Nanobody replacements against the distal tail protein Dit

The target was the distal tail protein Dit from an unclassified Clostridium: MKATSIIFNNRDSVEDFGLYLAESPSIPLSIEETESIVVEGRSGTLTRKLGTYKDKKIRCKFRLLSKEDFTRKVDRIIEWLNIIEDSDLIFEFDNEVKYKVKVVNCSEDIQKQLNFYGDFDVEFVCDPFKYPIYNDIITTNQKNTVLYNNGTYKSEPYIKMIGSGNITISVNGKTTIINNVSEYIELDSMYFLCKKGLTNEMLKMNGDFPIFEVGNNTISITGNVTSVEINMRTRFL

The starting nanobody, numbered sequentially along its chain: EVQLVESGGGLVQAGGSLRLSCVASGINFRRAVLAWYRQPPGNERDWVATIGRGEPAYADSVKGRFTVSRDNAKNTLYLQMNSLEPEDTATYYCWDQRYNIWGQGTLVTVSS

Computed backbone of the complex, before any changes:
């Protein structure tokens, strides 16, 4: 029977470290952040949904296949889990998506836990969303198109339009106008940036940043535009 | 090697029906987002229909006449075209949104 692995920080837990999952991890539901509002004269509170989600904590229990070269293996495992930046986590049972891990929490002494219990626990603190492992960037010369958000939640795309002059983009009937474009313009709905490279172009922009709803999104572009690059930023709740 | 191969085009009289097929390889077909586009002679390529995980979507010009569907066992996307009109004459293309890959197209000619 094949030992169950994970891919984390671009390394395979079994192939690179001899670590396997002792049991299937429990994946918690994504929980939307709320605010409790006390209304004078009413029993209980009202709940306001904030439109954001709490980080997801995933606990994995690892066992070591062999204690051969144990101290060196433990040192390599500690280095692997000690991340400096956000790192991708992929489970074999759901290998078309990845979690973005921000923090790794583990037992104070991995070496003692492995020696005494034969296993240790790791807690991955992740973004609430899962992301595709596949290419999510589309380049097209079509000014009128339908793009499908295959995720399970609305996305905040990046859109680069190669062109000049006054450009209008409509997404599901919501219109954004950018005046006096030279060469290209970038709209980043995640960070609310209208820019050209390092140059802030927010003053040229009128309207809201585009949002891709789940499912079909009708896109219409007018003006002197020859190419459009769209990072869909697909995500799954 | 992602590949899309269209077939089923041909000559049909106005009012007739035709079914186009697009066989996909090298993709996870069950999770694919696939679309039909068409390019009338001398014109730009126009969106026709899209099928993803939810309900299909159709261009207004083909609603009620065209039906997109897929067979996950055969990795095949279909376009059933009914009540064909001469303005439906075009080369029809299959498109995979995830990989941004087009097929080579299949010609549909609707005679009056």
């Amino acid at each position: 029977m094949k030992a169950t692995s994970i891919i984390f920080n671009n390394r395979d837990s079994v192939e690179d470290f001899g670590l396997y999952l002792a049991e299937s991890p429990s994946i918690p539901l994504s929980i939307e952040e709320t605010e409790s509002i006390v209304v004078e004269g009413r029993s209980g509170t009202l709940t306001r949904k904030l439109g954001t989600y709490k980080d997801k904590k995933i606990r994995c229990k690892f066992r070591l296949l062999s204690k051969e070269d144990f101290t060196r293996k433990v040192d390599r495992i500690i280095e692997w889990l000690n991340i400096i930046e956000d790192s991708d986590l992929i489970f074999e049972f759901d290998n078309e998506v990845k979690y973005k891990v921000k923090v790794v929490n583990c037992s104070e002494d991995i070496q003692k836990q492995l020696n005494f219990y034969g296993d240790f626990d790791v807690e991955f603190v992740c973004d609430p969303f899962k992301y595709p492992i596949y290419n999510d960037i589309i380049t097209t010369n079509q000014k009128n198109t339908v793009l499908y958000n295959n995720g399970t939640y609305k996305s905040e795309p990046y859109i680069k339009m190669i062109g000049s002059g006054n450009i209008t983009i409509s997404v599901n009937g919501k219109t954004t106008i950018i005046n006096n474009v030279s060469e290209y313009i970038e709209l980043d709905s995640m960070y609310f940036l209208c820019k050209k490279g390092l140059t802030n172009e927010m003053l040229k922009m009128n309207g809201d940043f585009p949002i891709f709803e789940v499912g079909n999104n009708t896109i219409s572009i007018t003006g002197n535009v020859t190419s459009v690059e769209i990072n869909m930023r697909t995500r799954f709740l | 090697e992602v590949q899309l191969v269209e077939s089923g085009g041909g000559l049909v009289q106005a009012g007739g029906s035709l079914r186009l097929s697009c066989v996909a390889s090298g993709i996870n077909f069950r999770r694919a987002v696939l679309a039909w586009y068409r390019q009338p002679p001398g014109n730009e390529r126009d969106w026709v229909a899209t099928i993803g995980r939810g309900e299909p979507a159709y261009a207004d010009s083909v609603k009620g006449r065209f039906t997109v569907s897929r067979d996950n066992a055969k990795n095949t996307l279909y376009l059933q075209m009914n009540s064909l009109e001469p303005e439906d004459t075009a080369t029809y293309y299959c498109w995979d949104q995830r990989y941004n890959i087009w097929g080579q197209g299949t010609l549909v000619t609707v005679s009056s």

All structures and changes in binding below were computed, and none was measured.

Step 1 was R31→D in CDR1. The arginine had formed a salt bridge with target E96 and a backbone hydrogen bond to target N150. The binder carrying R31→D was predicted to underperform the reference, meaning the best design so far, here the starting one. D31 put a negative charge beside E96, probably turning attraction into repulsion.

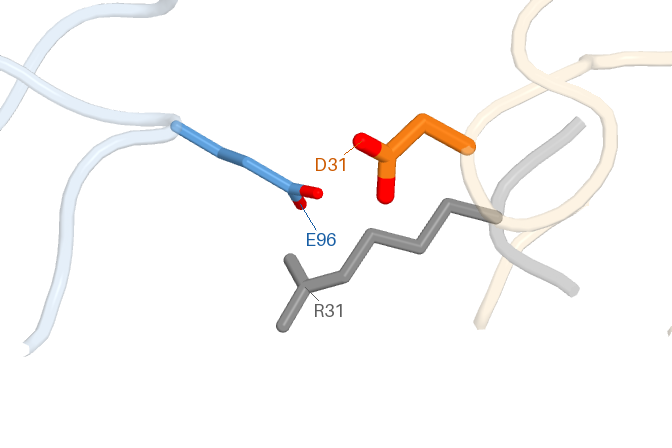
R31→D beside target E96, with the old side chain gray, the new one orange and target residues blue. Here and below, any dashes link polar atoms that lie close in one sampled model; some don't hold up in repeat predictions, and the text doesn't count them.

Step 2 was E55→D in CDR2, where the glutamate only grazed target N216. With this replacement, the binder was predicted to bind about as strongly as before, and the reference stood. D55 grazed the same residue, so shortening this peripheral acid seemed to matter little. A salt bridge appeared between binder R31 and target D94, without evident benefit.

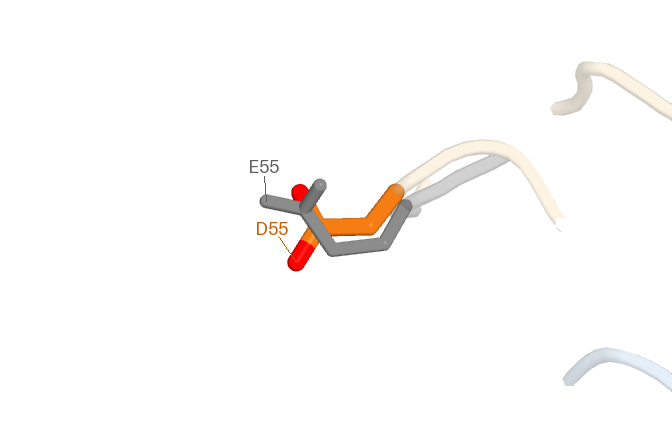
E55→D, with no target residue near enough to draw.

Step 3 was R53→N in CDR2. The arginine had hydrogen-bonded through its backbone to target Y148. Next to the reference, the variant bound about equally well in the model and was not kept. N53 hydrogen-bonded to target Y148 and N150, which suggested an even exchange of polar contacts.

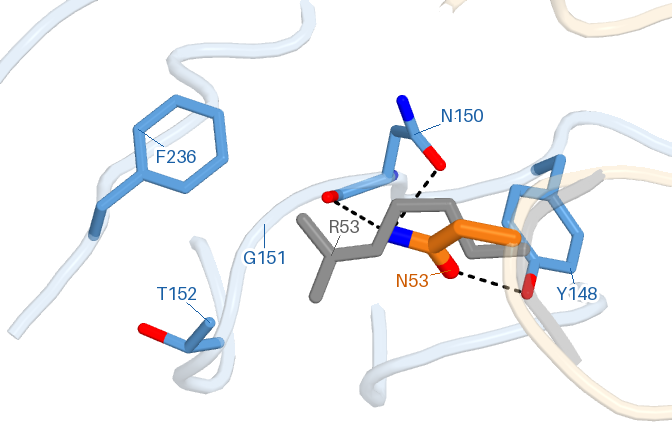
R53→N with target Y148, N150, G151, T152 and F236.

Step 4 was L34→Q in CDR1, at a leucine with no lasting target contact. Predicted binding strength grew, and the variant became the reference. Q34 made no stable contact either, but its neighbors changed partners. Binder R30 and R31 gained salt bridges to target D94, and R31 settled against target V97 while giving up its bridge to target E96. The backbone bond from binder R53 to target Y148 also went. The benefit may have come indirectly, through a repositioned CDR1.

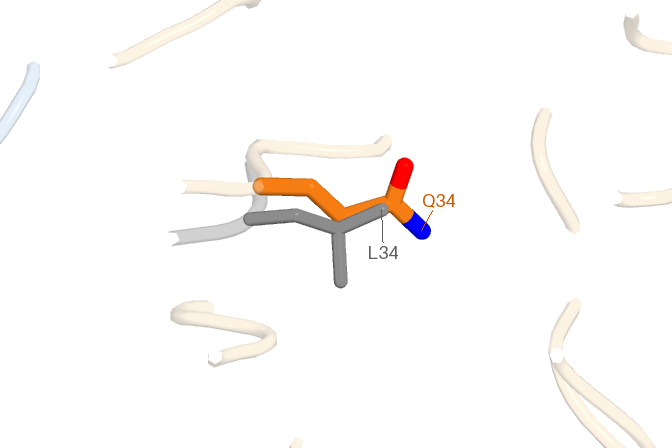
L34→Q, with no target residue near enough to draw.

Step 5, on the design now carrying Q34, was N28→R in CDR1. The asparagine had hydrogen-bonded to target E96. This binder roughly matched the reference in predicted binding and was set aside. R28 only brushed E96, so any attraction between the charges may merely have offset the lost hydrogen bond.

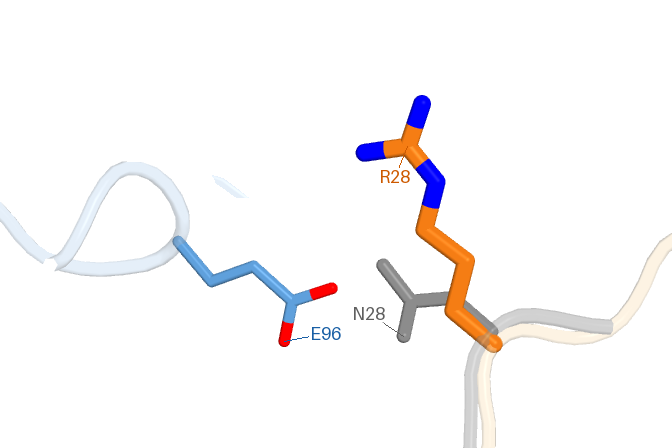
N28→R beside target E96.

Step 6 was R30→F in CDR1, replacing an arginine paired with target D94. Bearing this replacement, the binder was predicted to bind less strongly. F30 made only a glancing contact with target E96, although binder R53 regained its backbone bond to target Y148. Beyond the missing salt bridge, a bulky nonpolar ring probably suited this acidic loop poorly, having found little to rest against.

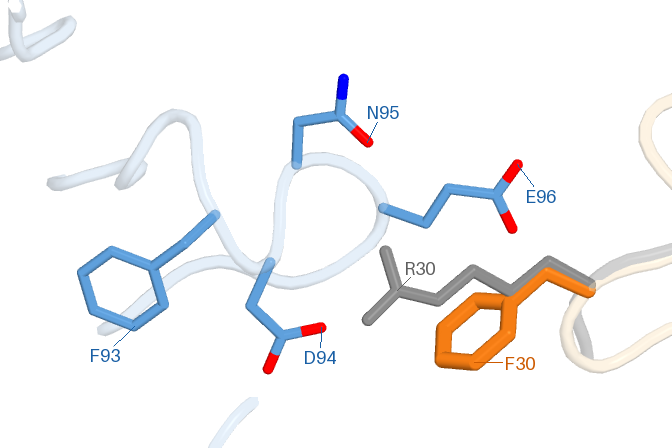
R30→F with target F93, D94, N95 and E96.

Step 7 was N28→D, again replacing the asparagine bonded to target E96. Next to the reference, the variant bound far worse in the model. D28 placed its negative charge close to E96. Elsewhere, binder A57 left target N216 and binder R98 lost a backbone bond to target N135, while binder R53 came against target N150. Since aspartate and asparagine are nearly the same size, repulsion was the likeliest cause.

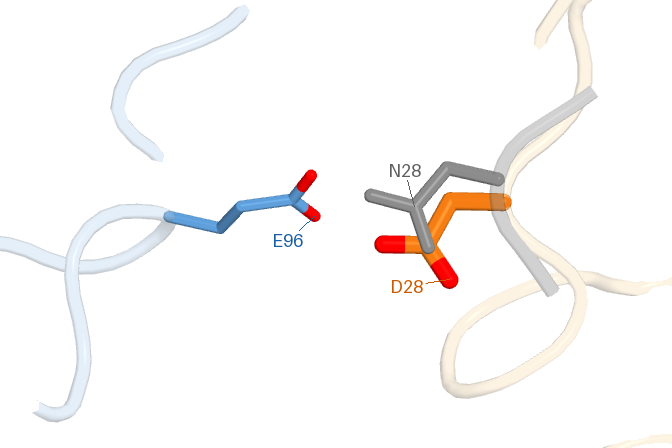
N28→D beside target E96.

Step 8 was R31→G. In the reference, the arginine paired with target D94, lay against target V97, Y134 and F236, and bonded through its backbone to target N150, though it sat near the positive target K130. Predicted binding strength fell. G31 kept only the backbone bond, and binder N28, R30 and R98 lost their polar links to target D94 or E96. A large side chain here apparently both covered the surface and steadied nearby contacts.

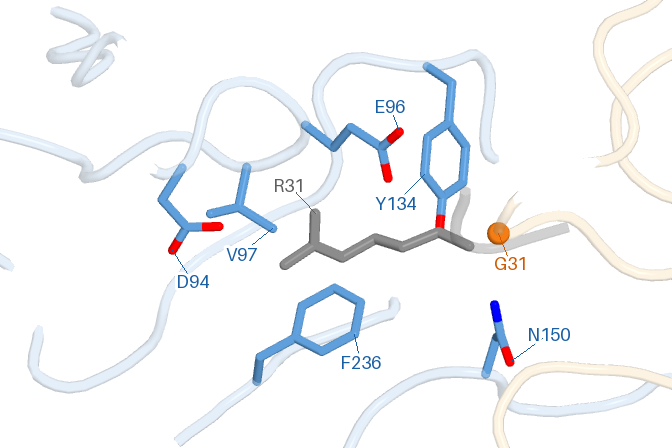
R31→G with target D94, E96, V97, Y134, N150 and F236.

Step 9 was V33→Q in CDR1, where the valine rested on target Y148 and N150. The binder carrying it fell short of the reference in predicted binding. Q33 touched the same residues, but binder R30 and R31 lost their bridges to target D94, and binder N28 its bond to target E96. R31 switched to E96, and binder Y37 bonded to the backbone of target V146. The longer, polar side chain may have nudged CDR1 out of place.

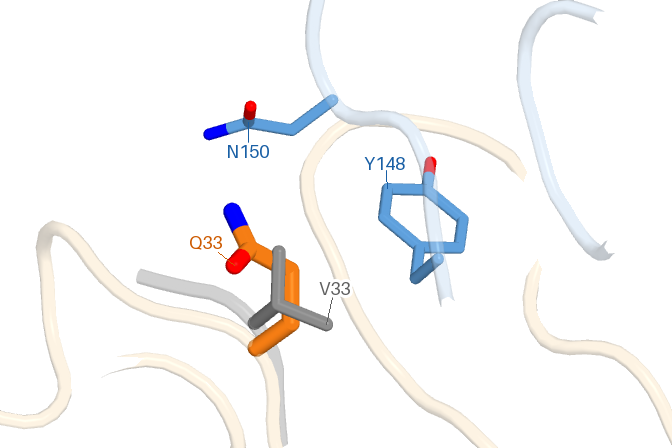
V33→Q with target Y148 and N150.

Step 10 was Q97→M in CDR3. The glutamine had nestled against target I138, L147 and Y148 and hydrogen-bonded to the Y148 backbone. With methionine there, the binder was predicted to bind far less strongly. It could not be placed reliably on the target, so its contacts were unknown. Methionine has a similar length but no amide, which suggested that the bond to the target strand was an anchor.

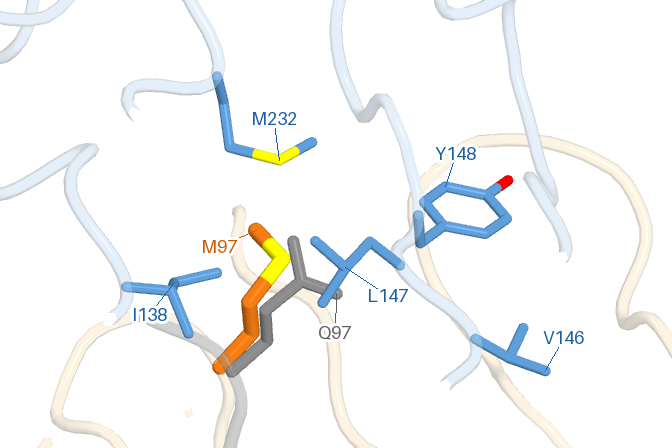
Q97→M laid onto the earlier design's pose, with target I138, V146, L147, Y148 and M232.

Step 11 was R30→N, at the arginine that bridged to target D94. Compared with the reference, the variant was predicted to bind about equally well, and R30 stayed. N30 only skimmed target D94 and E96, while binder E55 gained a backbone bond to target Y148. The salt bridge thus looked dispensable, and the loss in step 6 more likely reflected the phenylalanine itself.

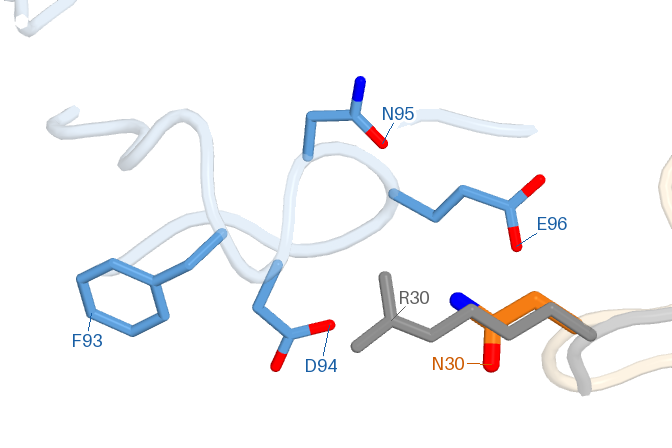
R30→N with target F93, D94, N95 and E96.

Step 12 was N100→G in CDR3, where the asparagine hydrogen-bonded to the backbone of target T139. For this variant, computed binding weakened. G100 had no lasting hold on the target. CDR1 contacts shifted too: binder R30 lost target D94, and binder R31 moved from target V97 and K130 to pair with target E96. Losing the T139 bond, perhaps along with glycine's flexibility, plausibly loosened the fit.

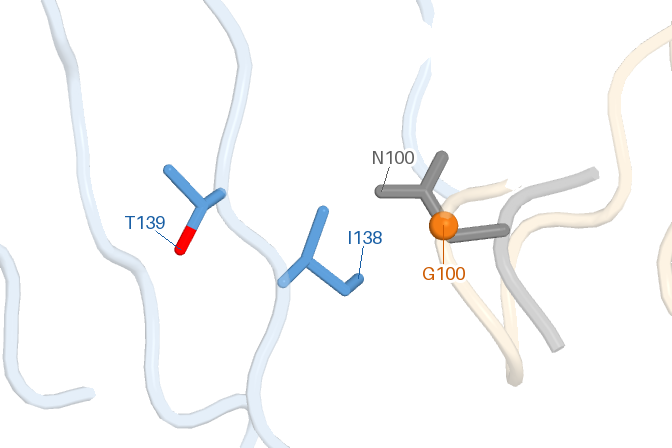
N100→G with target I138 and T139.

Step 13 was R31→Y. The arginine had bridged to target D94 and lain across target V97, Y134 and F236, close to the like charge of target K130. The binder carrying R31→Y was predicted to outperform the reference and took its place. Y31 kept that packing and the backbone bond to target N150, pressed against target D94 and E96, and hydrogen-bonded to D94. Binder E55 also gained a backbone bond to target Y148. Tyrosine probably suited this mixed patch by offering a ring to the nonpolar residues and a hydroxyl to the acid, with no charge to repel K130.

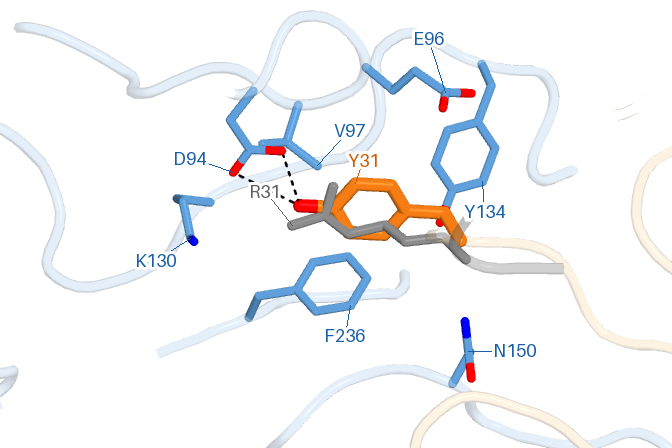
R31→Y with target D94, E96, V97, K130, Y134, N150 and F236.

Step 14 was E55→D, now on the design with Y31 and Q34, where the glutamate's backbone bonded to target Y148. Bearing this replacement, the binder had essentially unchanged predicted affinity, and E55 stayed. D55 made the same bond, which presumably depended little on side-chain length.

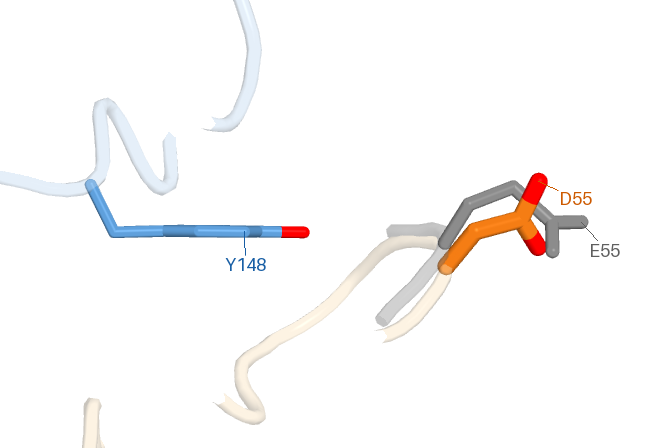
E55→D beside target Y148.

Step 15 was N100→S, at the asparagine bonded to the backbone of target T139. Next to the reference, the variant bound worse in the model. S100 scarcely reached target I138 and T139. Binder Y37 gained a bond to target T145, and binder R53 traded its bond to the target G151 backbone for packing against target N150 and F236. Serine, though polar, was probably too short to stand in for the amide.

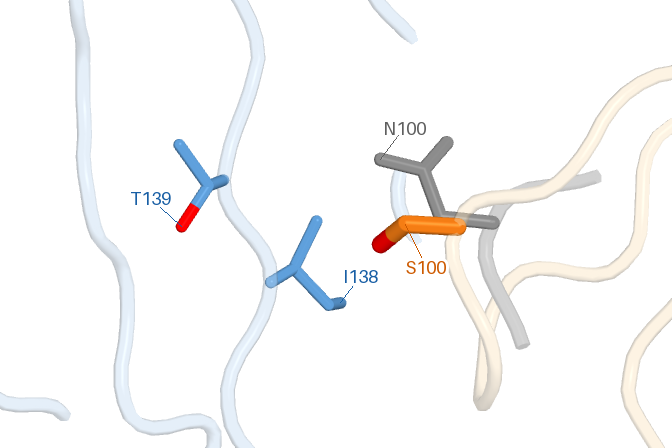
N100→S with target I138 and T139.

Step 16 was Y31→F. The tyrosine had hydrogen-bonded to target D94 and lain against it and target E96, V97, Y134 and F236. Predicted binding strength dropped. F31 kept most of the packing and the backbone bond to target N150, but lost D94. Binder N28 and R98 lost contacts with E96, and R98 its bond to target N135, while binder Y37 and W95 gained contacts with target V146 and L147, respectively. Only the hydroxyl had been removed, so its bond to D94 likely mattered.

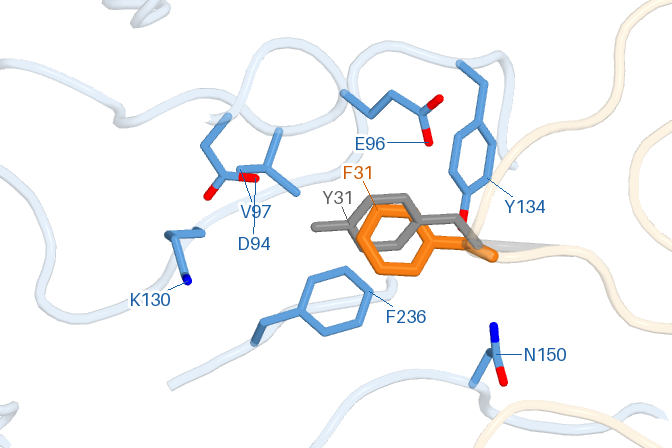
Y31→F with target D94, E96, V97, K130, Y134, N150 and F236.

The best design overall came from step 13 and carried L34→Q and R31→Y. It had a confidently modelled interface and was predicted to bind far better than the start: EVQLVESGGGLVQAGGSLRLSCVASGINFRYAVQAWYRQPPGNERDWVATIGRGEPAYADSVKGRFTVSRDNAKNTLYLQMNSLEPEDTATYYCWDQRYNIWGQGTLVTVSS

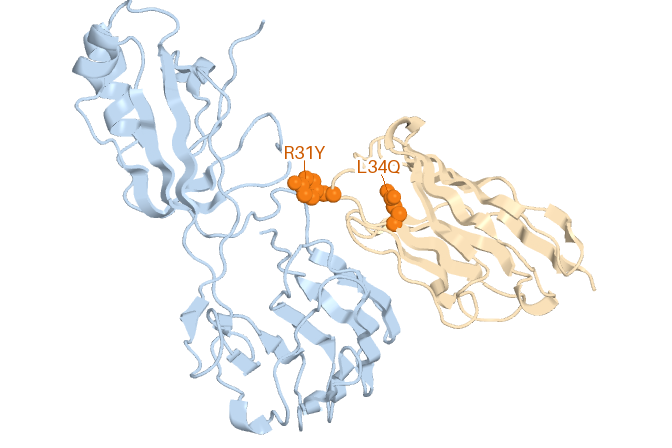
The final complex, with the target pale blue, the binder pale orange and the side chains that differ from the start as orange spheres.

The predictions favored a binder that held the target's exposed backbone with CDR3 amides: Q97 at target Y148 and N100 at target T139. In CDR1 they favored tyrosine at 31, with its ring on target V97, Y134 and F236 and its hydroxyl at target D94. They also favored a compact valine at 33, a non-acidic residue such as asparagine at 28, arginine or asparagine at 30, and glutamine over leucine at 34, apparently for an indirect effect. Binder positions 53 and 55 tolerated the replacements tried.

The predictions disfavored acids at binder 28 or 31 beside target E96, loss of the amide at 97 or 100, glycine or phenylalanine at 31, phenylalanine at 30 and glutamine at 33. The largest predicted losses came from aspartate at 28 and methionine at 97.